The surface this antibody covers is a stretch of β-strands and their connecting loops on an Imm1 family immunity protein from Archangium sp., possibly just one domain of that protein. The light chain lies over a largely hydrophobic patch of the strands, while the heavy chain meets a neighbouring loop and the charged end of the target sequence. All structures and effects on binding here are computed, not measured.

Target: MTVVKRLIEECWEGVRNLECVRENPDPLDVAQAIRRLDQRRHTLVALEADSEAHMLVGGGNGDYVISATLDGLTFLNLVTAPVHQRDVKVVVGGQDGLYAPHLIIAQDAALKAALTFTERGQLDPRFRWESR

Starting antibody: VH: DVQLQESGPSLVKPSQTLSLTCSVTGDSITSDAWSWIRKFPGNRLEYMGFVSDRGSKTYNPSLKSRISITRDTSKNQYYLDLNSVTTEDTATYYCANEERGYWGQGTLVTVSA VL: DIVLTQSPATLSVTPGNSVSLSCRASQSLLKFLHWYQQKSHESPRLLIKYASKRLSGIPSRFSGSGSGTDFTLSINSVETEDFGMYFCQQNFLPFATFGGGTKLEIK

Modelled complex:
């Protein structure tokens, strides 16, 4: 039994935004949703618990941005040692945004952080989290 | 209880730098992120930027060439510097942790010759 | 940047009547849209989080709905203390933005 109760992803068909909701997703559902992120058809995944806790994963194609809250009051970004020299364009929710290099997360880290949150309702302690 | 209080000049001349201080009591500024938000005379709100719990800064792209947000953890204060102001920067400036519902009282800064 | 478009700009209402305020987003926010109230000479006050979650201490006459790009704040039986500005706000990546606001005023 996982802590995440709802998996929400969007699917863009041109200018149309379709939201798909899965109740009680398993970890495979979450991993597949994150792997589907491509900055075009799929640009945002939300993982919701019954509590105030949630995680958002945006982007795709190797460049991900991750935000989370455990209490609905403090919001945190997953951060990393930057590998990019300049701000990176990432599509989230169907729109381009420019993100600082330390906010750009690789797929493996995004998957690990999302799975830890899905299974345990926790921010993965192997990574750094920065308030926003 | 967490309290935020803005301080600084109420009048700034065009082309000068607008500098404000936010004093935070009841919580450490290293425990969360702290923002500057302004309200223009027409009641429009603009999010200017924030400093994170680790000291990193994120700025509104429209202001990025002119804005600096810094902090002094020993004084539990954070600061706004807005360079090269014009009359369009006349606004009420708030320091805030808006997601937690904490706002200063706001300070009106008028930019006028 | 995420643009939030609020309508109408001004809404005149007689106390006791009900109103709805609109907020439209330039990108999908899913449910991650919040509503603030600001009365004259006061700091903004958070009313609704996550489109529909009313905060503790906020009167039950306030409610929110919507998802994706279209959101609504409803006030049933407006009271005289409700007049003021209402803003929608998103705290999505990379940083927060506010709508242009709706002024609720007495008719």
């Amino acid at each position: 039994m996982t802590v995440v109760k709802r998996l929400i992803e969007e699917c863009w068909e041109g200018v149309r935004n379709l939201e798909c909701v899965r109740e009680n997703p398993d970890p495979l559902d979450v991993a597949q949703a994150i792997r589907r992120l491509d900055q075009r058809r799929h640009t945002l995944v939300a993982l919701e618990a019954d509590s105030e806790a949630h995680m958002l994963v945006g982007g795709g194609n190797g460049d991900y941005v991750i935000s989370a809250t455990l209490d609905g009051l403090t919001f945190l970004n997953l951060v990393t040692a930057p590998v990019h020299q300049r701000d990176v364009k990432v599509v989230v929710g169907g729109q381009d945004g420019l993100y600082a290099p330390h906010l750009i997360i690789a797929q493996d880290a995004a998957l690990k952080a999302a799975l830890t949150f899905t299974e345990r309702g926790q921010l993965d302690p192997r990574f750094r989290w920065e308030s926003r | 209880d967490v309290q935020l209080q803005e301080s600084g000049p109420s009048l700034v001349k065009p082309s000068q730098t607008l500098s404000l201080t936010c004093s935070v009591t009841g919580d450490s500024i290293t425990s969360d992120a702290w923002s500057w938000i302004r309200k223009f005379p027409g009641n429009r709100l603009e999010y200017m930027g924030f400093v994170s719990d680790r000291g990193s800064k994120t700025y509104n792209p429209s202001l990025k060439s002119r804005i600096s947000i810094t902090r002094d953890t020993s004084k539990n204060q954070y600061y706004l510097d807005l360079n090269s102001v014009t009359t369009e920067d006349t606004a009420t400036y708030y320091c805030a942790n808006e997601e937690r519902g904490y706002w200063g009282q706001g300070t009106l800064v008028t930019v006028s010759a | 940047d995420i643009v939030l478009t609020q309508s109408p700009a001004t809404l005149s209402v007689t106390p006791g009547n009900s109103v709805s305020l609109s907020c439209r987003a330039s990108q999908s926010l899913l449910k991650f849209l919040h509503w603030y109230q600001q009365k004259s000479h006061e700091s903004p006050r958070l009313l609704i989080k996550y489109a529909s979650k009313r905060l503790s201490g906020i009167p039950s006459r306030f409610s929110g709905s919507g998802s994706g790009t279209d959101f609504t704040l409803s006030i049933n039986s407006v009271e005289t203390e409700d007049f003021g500005m209402y803003f929608c706000q998103q705290n999505f990546l990379p940083f927060a933005t506010f709508g242009g606001g709706t002024k609720l005023e007495i008719k």

Antibody residues carry H: for the heavy chain or L: for the light chain, numbered sequentially along each. Anything without a prefix belongs to the target, so H54 is a target histidine. Each mutant is built on, and compared with, the working design, meaning the best one so far.

The first mutant is L:L29V, at a CDR-L1 leucine that has no steady contact with the target. The way I see it, this is a large predicted loss for binding. The model cannot place the mutant with confidence, so contacts offer no explanation. The leucine may support the loop from within, positioning neighbours that do touch the target.

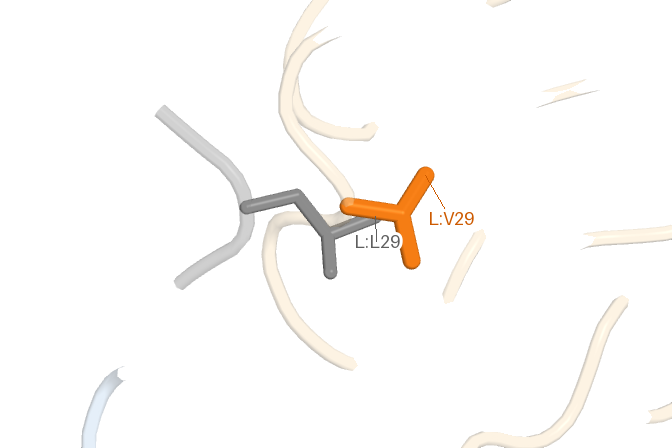
L:L29V, with no target residue near enough to draw; in the close-ups, old side chains are gray, new ones orange and target residues blue. Here and below, any dashes link polar atoms that lie close in one sampled model; the discussion ignores those that don't recur across predictions.

L:N91T changes a CDR-L3 asparagine whose backbone hydrogen-bonds to R132, the last target residue. If it were made, binding would probably be severely compromised. No reliable complex emerges. Threonine could offer the same backbone bond, so I suspect that its branched side chain suits the loop less well.

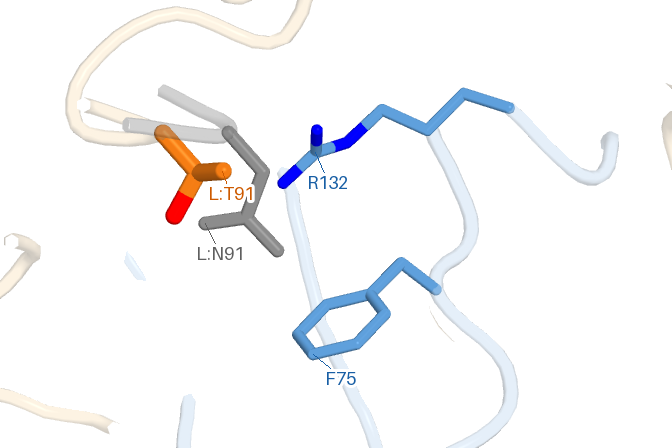
L:N91T laid onto the earlier pose, beside F75 and R132.

Next comes H:A33V/H:F50Y. The CDR-H1 alanine rests against S131 and R132, with a backbone hydrogen bond to S131, and the CDR-H2 phenylalanine also leans on R132. The prediction for this pair: much weaker binding. The antibody's placement is again uncertain. Both changes add bulk near the end of the target and may crowd it, though either could be responsible.

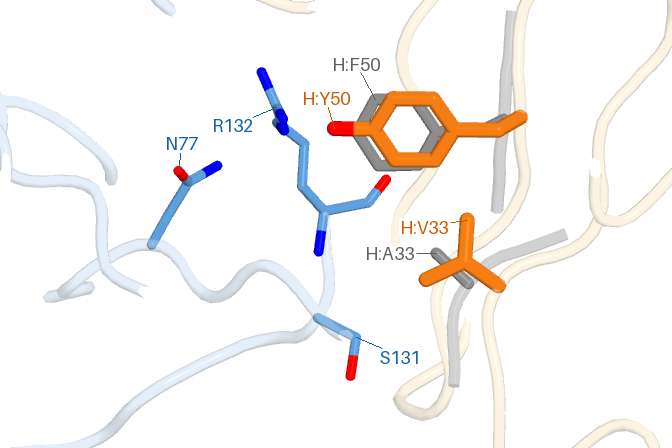
H:A33V/H:F50Y near N77, S131 and R132.

L:F32N/L:F92L replaces aromatic rings over the strands. L:F32, in CDR-L1, covers A46, H54 and L56, while L:F92, in CDR-L3, covers L44, L56 and V92. Grafting these changes onto the working design loosens its predicted grip. The asparagine only grazes H54 and L56, and the leucine keeps just L44. Smaller side chains, one of them polar, probably leave this greasy patch poorly covered.

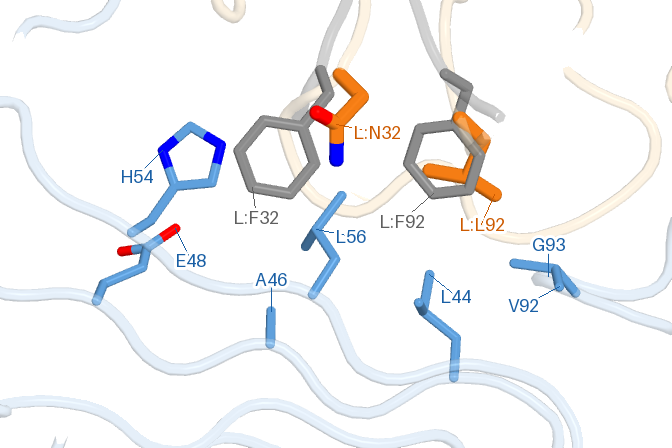
L:F32N/L:F92L over L44, A46, H54, L56 and V92.

H:E99S/L:F32L changes that same CDR-L1 ring over A46, H54 and L56, along with a CDR-H3 glutamate lying against F75. I read the prediction as a gain for binding, and this becomes the working design. The serine keeps the F75 contact and adds a hydrogen bond to the backbone of L73, while the leucine touches H54 and F75. Removing a charge beside an aromatic ring may help, and leucine keeps its own site nonpolar, but the credit cannot be divided.

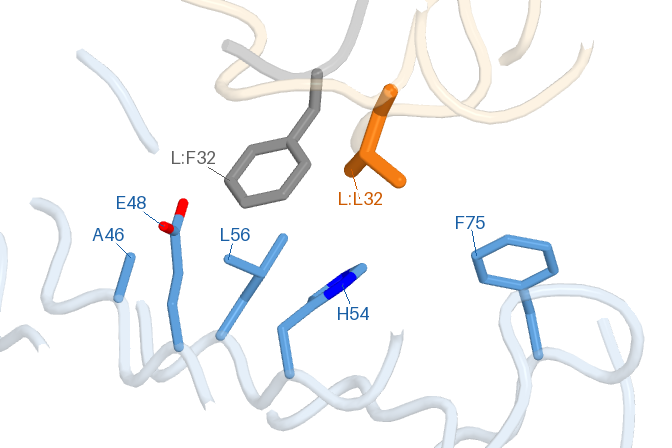
L:F32L among A46, H54, L56 and F75.

L:P94I alters a CDR-L3 proline that sits against Y99. With this change, binding would probably be improved, so it is carried forward. Isoleucine holds on to Y99 and also reaches L103, on a target helix. The likely benefit is extra buried hydrophobic surface, although removing proline may also let the loop settle differently.

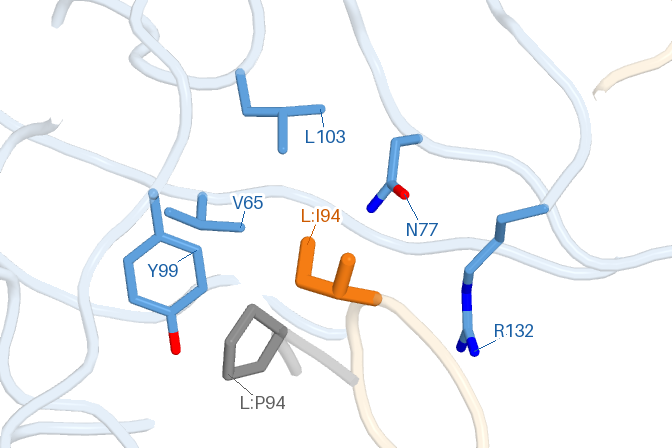
L:P94I near Y99, L103 and R132, with the old antibody laid onto the new pose.

In CDR-H2, H:S56N replaces a serine that hydrogen-bonds to E130. The verdict: predicted binding stays about as it is, and so the working design is retained. Asparagine makes the same bond and lies more closely against E130. Either side chain can donate a hydrogen bond to a carboxylate, which may be why the swap matters little.

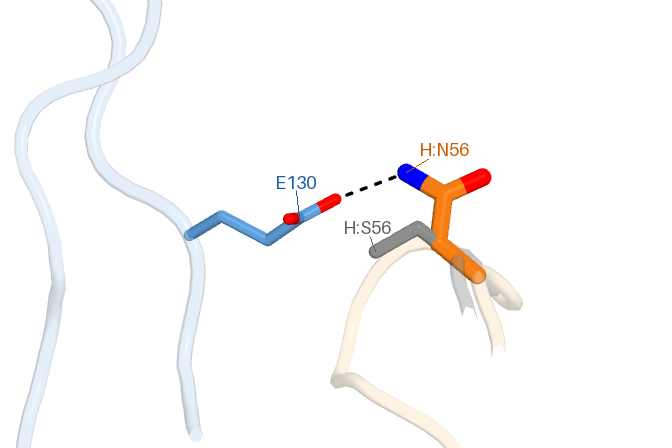
H:S56N beside E130.

H:D53S/L:Q27N touches both chains. The CDR-H2 aspartate is hydrogen-bonded to the backbone and side chain of S131, while the CDR-L1 glutamine bonds to the backbone of V92 and rests on Q95. Putting these into the working design greatly loosens its modelled grip. There is no dependable structure to inspect. Both replacements are shorter and might fall short of their partners, but the V92 bond comes and goes in other mutants, so I lean toward the aspartate as the costlier loss.

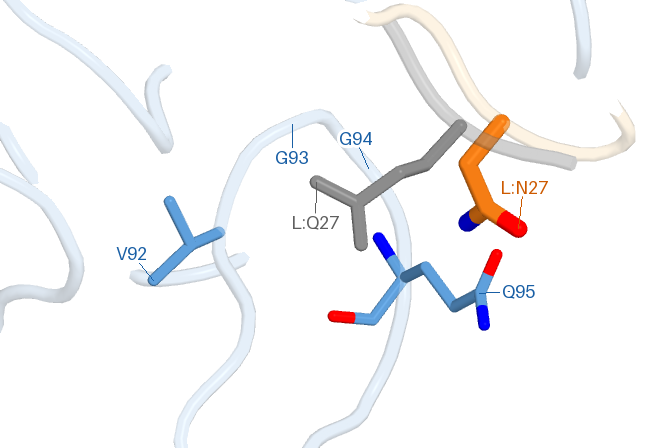
L:Q27N laid onto the earlier pose, beside V92, G93, G94 and Q95.

H:S56N/H:T58Y again changes the serine bonded to E130, now together with a CDR-H2 threonine that has no steady target contact. To my eye, this is a predicted gain, and both changes enter the working design. The asparagine engages E130 as before, and the tyrosine lies against H102 and E130, hydrogen-bonding to both. Since H:S56N alone makes little difference, the tyrosine probably earns the credit. Its ring and hydroxyl span a gap that threonine seems too short to cross.

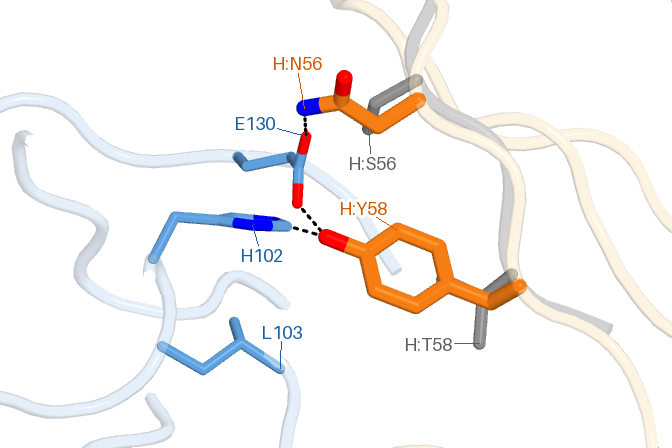
H:S56N/H:T58Y near H102, L103 and E130.

L:N91T returns in this new background, where the asparagine touches F75 as well as bonding to R132 through its backbone. Were it made here, binding would probably be compromised, though less severely than before. Threonine keeps both contacts, so they do not explain the result. Elsewhere, L:L93 leaves Y99 and H:D32 loses its bond to T74, which would fit a subtle shift in loop shape or docking.

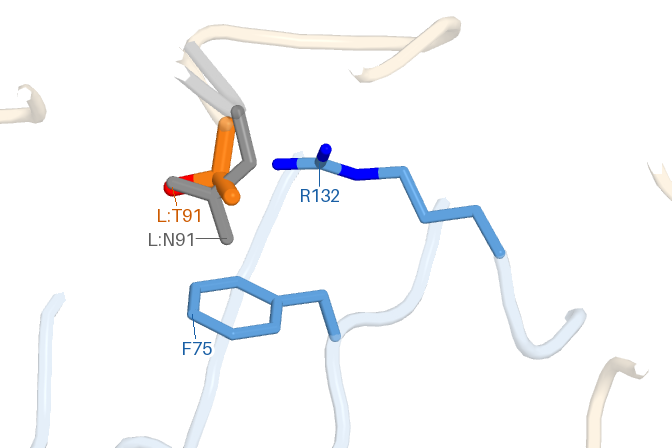
L:N91T beside F75 and R132.

H:A33P/H:Y58V changes the alanine against S131 and R132 and the tyrosine bridging H102 and E130. The computed result: binding is greatly weakened. The model finds no trustworthy arrangement of the complex. Valine lacks the tyrosine's reach and hydroxyl, and proline constrains the backbone where space may already be tight, so both could contribute.

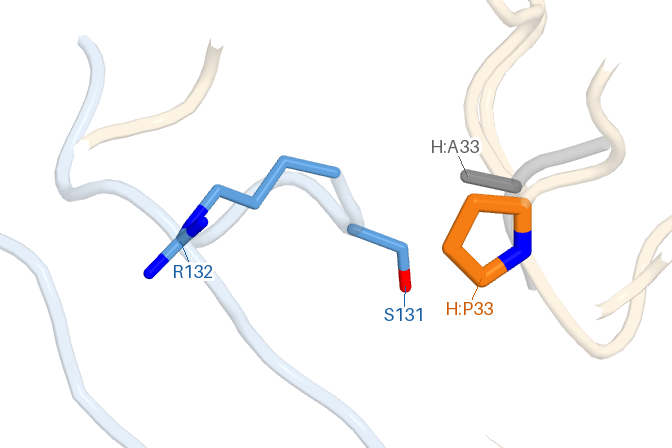
H:A33P laid onto the earlier pose, beside S131 and R132.

H:Y58A/L:Y50G strips away that same bridge to H102 and E130, plus a CDR-L2 tyrosine that covers G72 and F75 and bonds to the G72 backbone. Grafting the pair onto the working design loosens its predicted hold. Neither new residue keeps a steady contact, and L:I94 loses L103. The lost ring surface and hydrogen bonds probably account for this, although this mutant cannot say which tyrosine matters more.

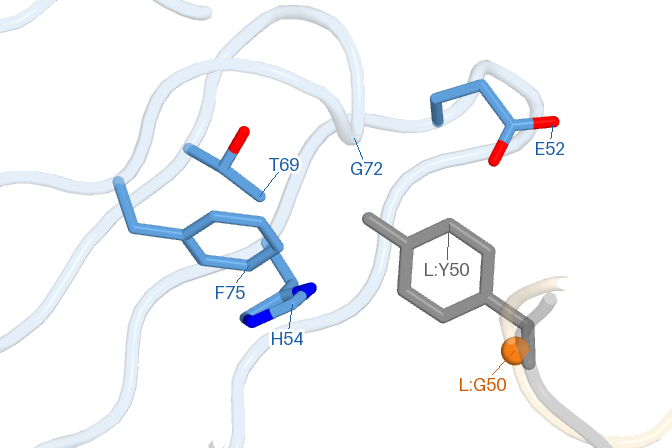
L:Y50G near E52, H54, G72 and F75.

In H:D32S/H:F50W, the original CDR-H1 aspartate hydrogen-bonds to T74 and the phenylalanine leans on R132. As I see it, this is a loss for predicted binding. Serine gives up T74 and only brushes S131, while tryptophan stays against R132 without finding new partners. The missing bond could matter, or the larger ring could fit awkwardly, as tyrosine may have at H:50.

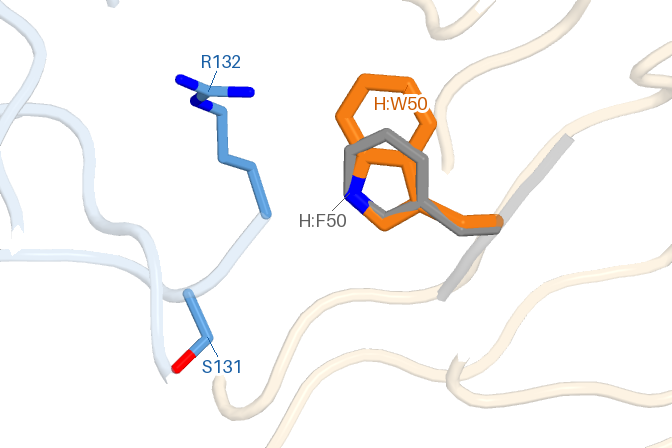
H:F50W beside S131 and R132.

L:Y50N/L:K53H changes the CDR-L2 tyrosine on G72 and F75 and a nearby lysine that by now hardly reaches E52. If these changes were made, binding would probably be about the same, and they are not kept. Asparagine trades the ring's contacts for a hydrogen bond to E52, and histidine stays as marginal as the lysine. L:Y50 thus looks replaceable, which hints that H:Y58 is the more important of the tyrosines removed earlier. The bond from H:D32 to T74 also disappears here without evident cost.

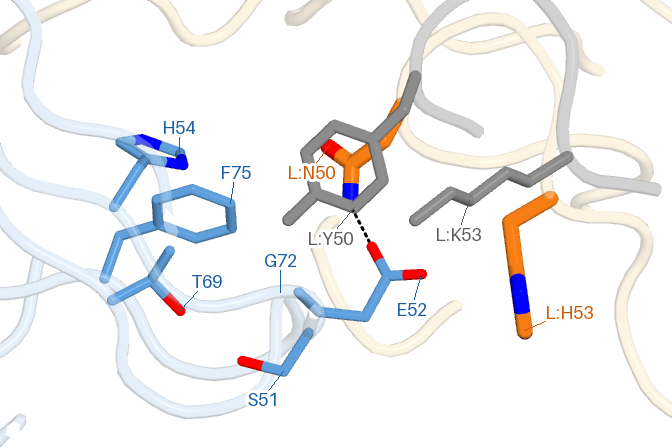
L:Y50N/L:K53H near E52, H54, G72 and F75.

H:S31G/H:R54Q replaces a CDR-H1 serine that skims S131 and a CDR-H2 arginine that lies against E130 and the like-charged R128. The outcome in the model: binding is essentially unchanged, and the working design stands. Glycine remains peripheral, while glutamine keeps E130 and bonds to the backbone of W129. Relief from R128 may be offset by losing the attraction to E130.

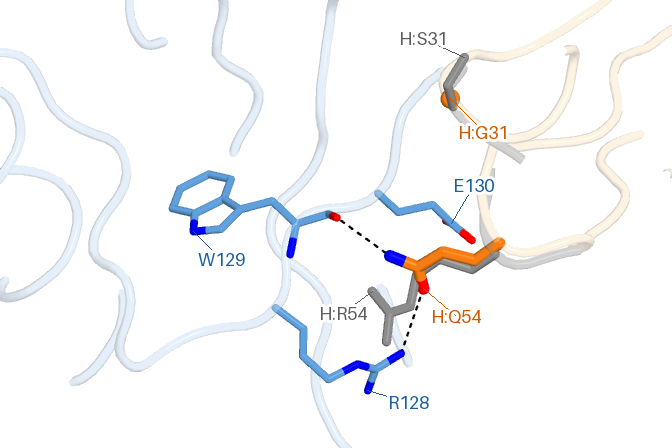
H:S31G/H:R54Q near R128, W129 and E130.

H:F50L/H:N56D changes the ring against R132 and the asparagine bonded to E130. Adding these to the working design leaves its predicted grip about the same, so they are set aside. Leucine still touches R132, suggesting that an aromatic ring is optional there. Aspartate hydrogen-bonds to H102 but brings negative charge close to E130, effects that may cancel.

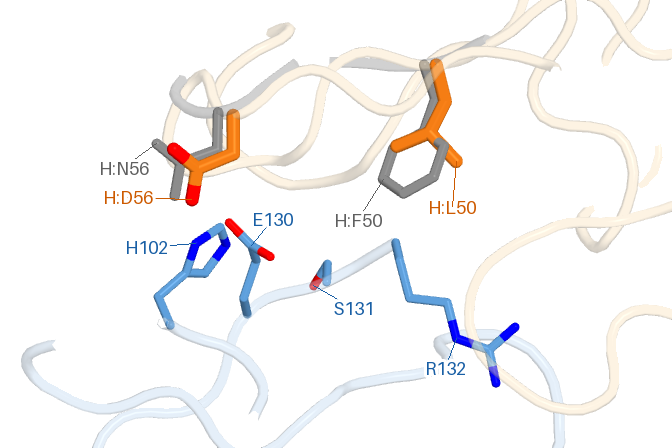
H:F50L/H:N56D near H102, E130, S131 and R132.

The best design overall carries H:S56N/H:T58Y/H:E99S/L:F32L/L:P94I. It is predicted to bind far better than the starting antibody, and its interface is modelled with confidence.

Final antibody: VH: DVQLQESGPSLVKPSQTLSLTCSVTGDSITSDAWSWIRKFPGNRLEYMGFVSDRGNKYYNPSLKSRISITRDTSKNQYYLDLNSVTTEDTATYYCANESRGYWGQGTLVTVSA VL: DIVLTQSPATLSVTPGNSVSLSCRASQSLLKLLHWYQQKSHESPRLLIKYASKRLSGIPSRFSGSGSGTDFTLSINSVETEDFGMYFCQQNFLIFATFGGGTKLEIK

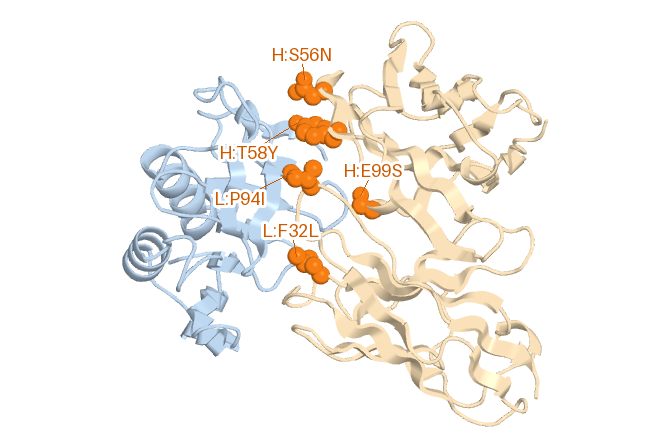
The final complex, with the target pale blue, the antibody pale orange and the side chains that differ from the start as orange spheres.

What does this target want from a binder? The predictions favor a close fit around E130, S131 and R132, extended onto the helix bearing H102 and L103. The clearest preferences are a tyrosine at H:58, long enough to hydrogen-bond to both H102 and E130, and a hydrophobic side chain such as isoleucine at L:94, reaching Y99 and L103. Over the strands, they favor nonpolar cover, with leucine at L:32 against H54 and phenylalanine at L:92 against L44 and L56. Near L73 and F75, they favor a small, neutral hydrogen-bonding residue at H:99, though that serine is only ever tested alongside L:F32L.

The predictions argue against shortening L:L29 to valine or replacing L:N91 with threonine, even though the leucine makes no steady contact and the asparagine's bond to R132 uses its backbone. More tentatively, because the evidence comes from paired changes, they favor keeping alanine at H:33 and aspartate at H:53, and avoiding anything larger than phenylalanine at H:50. H:31, H:54, H:56, L:50 and L:53 appear more tolerant, but avoid stripping H:58 and L:50 of their side chains together.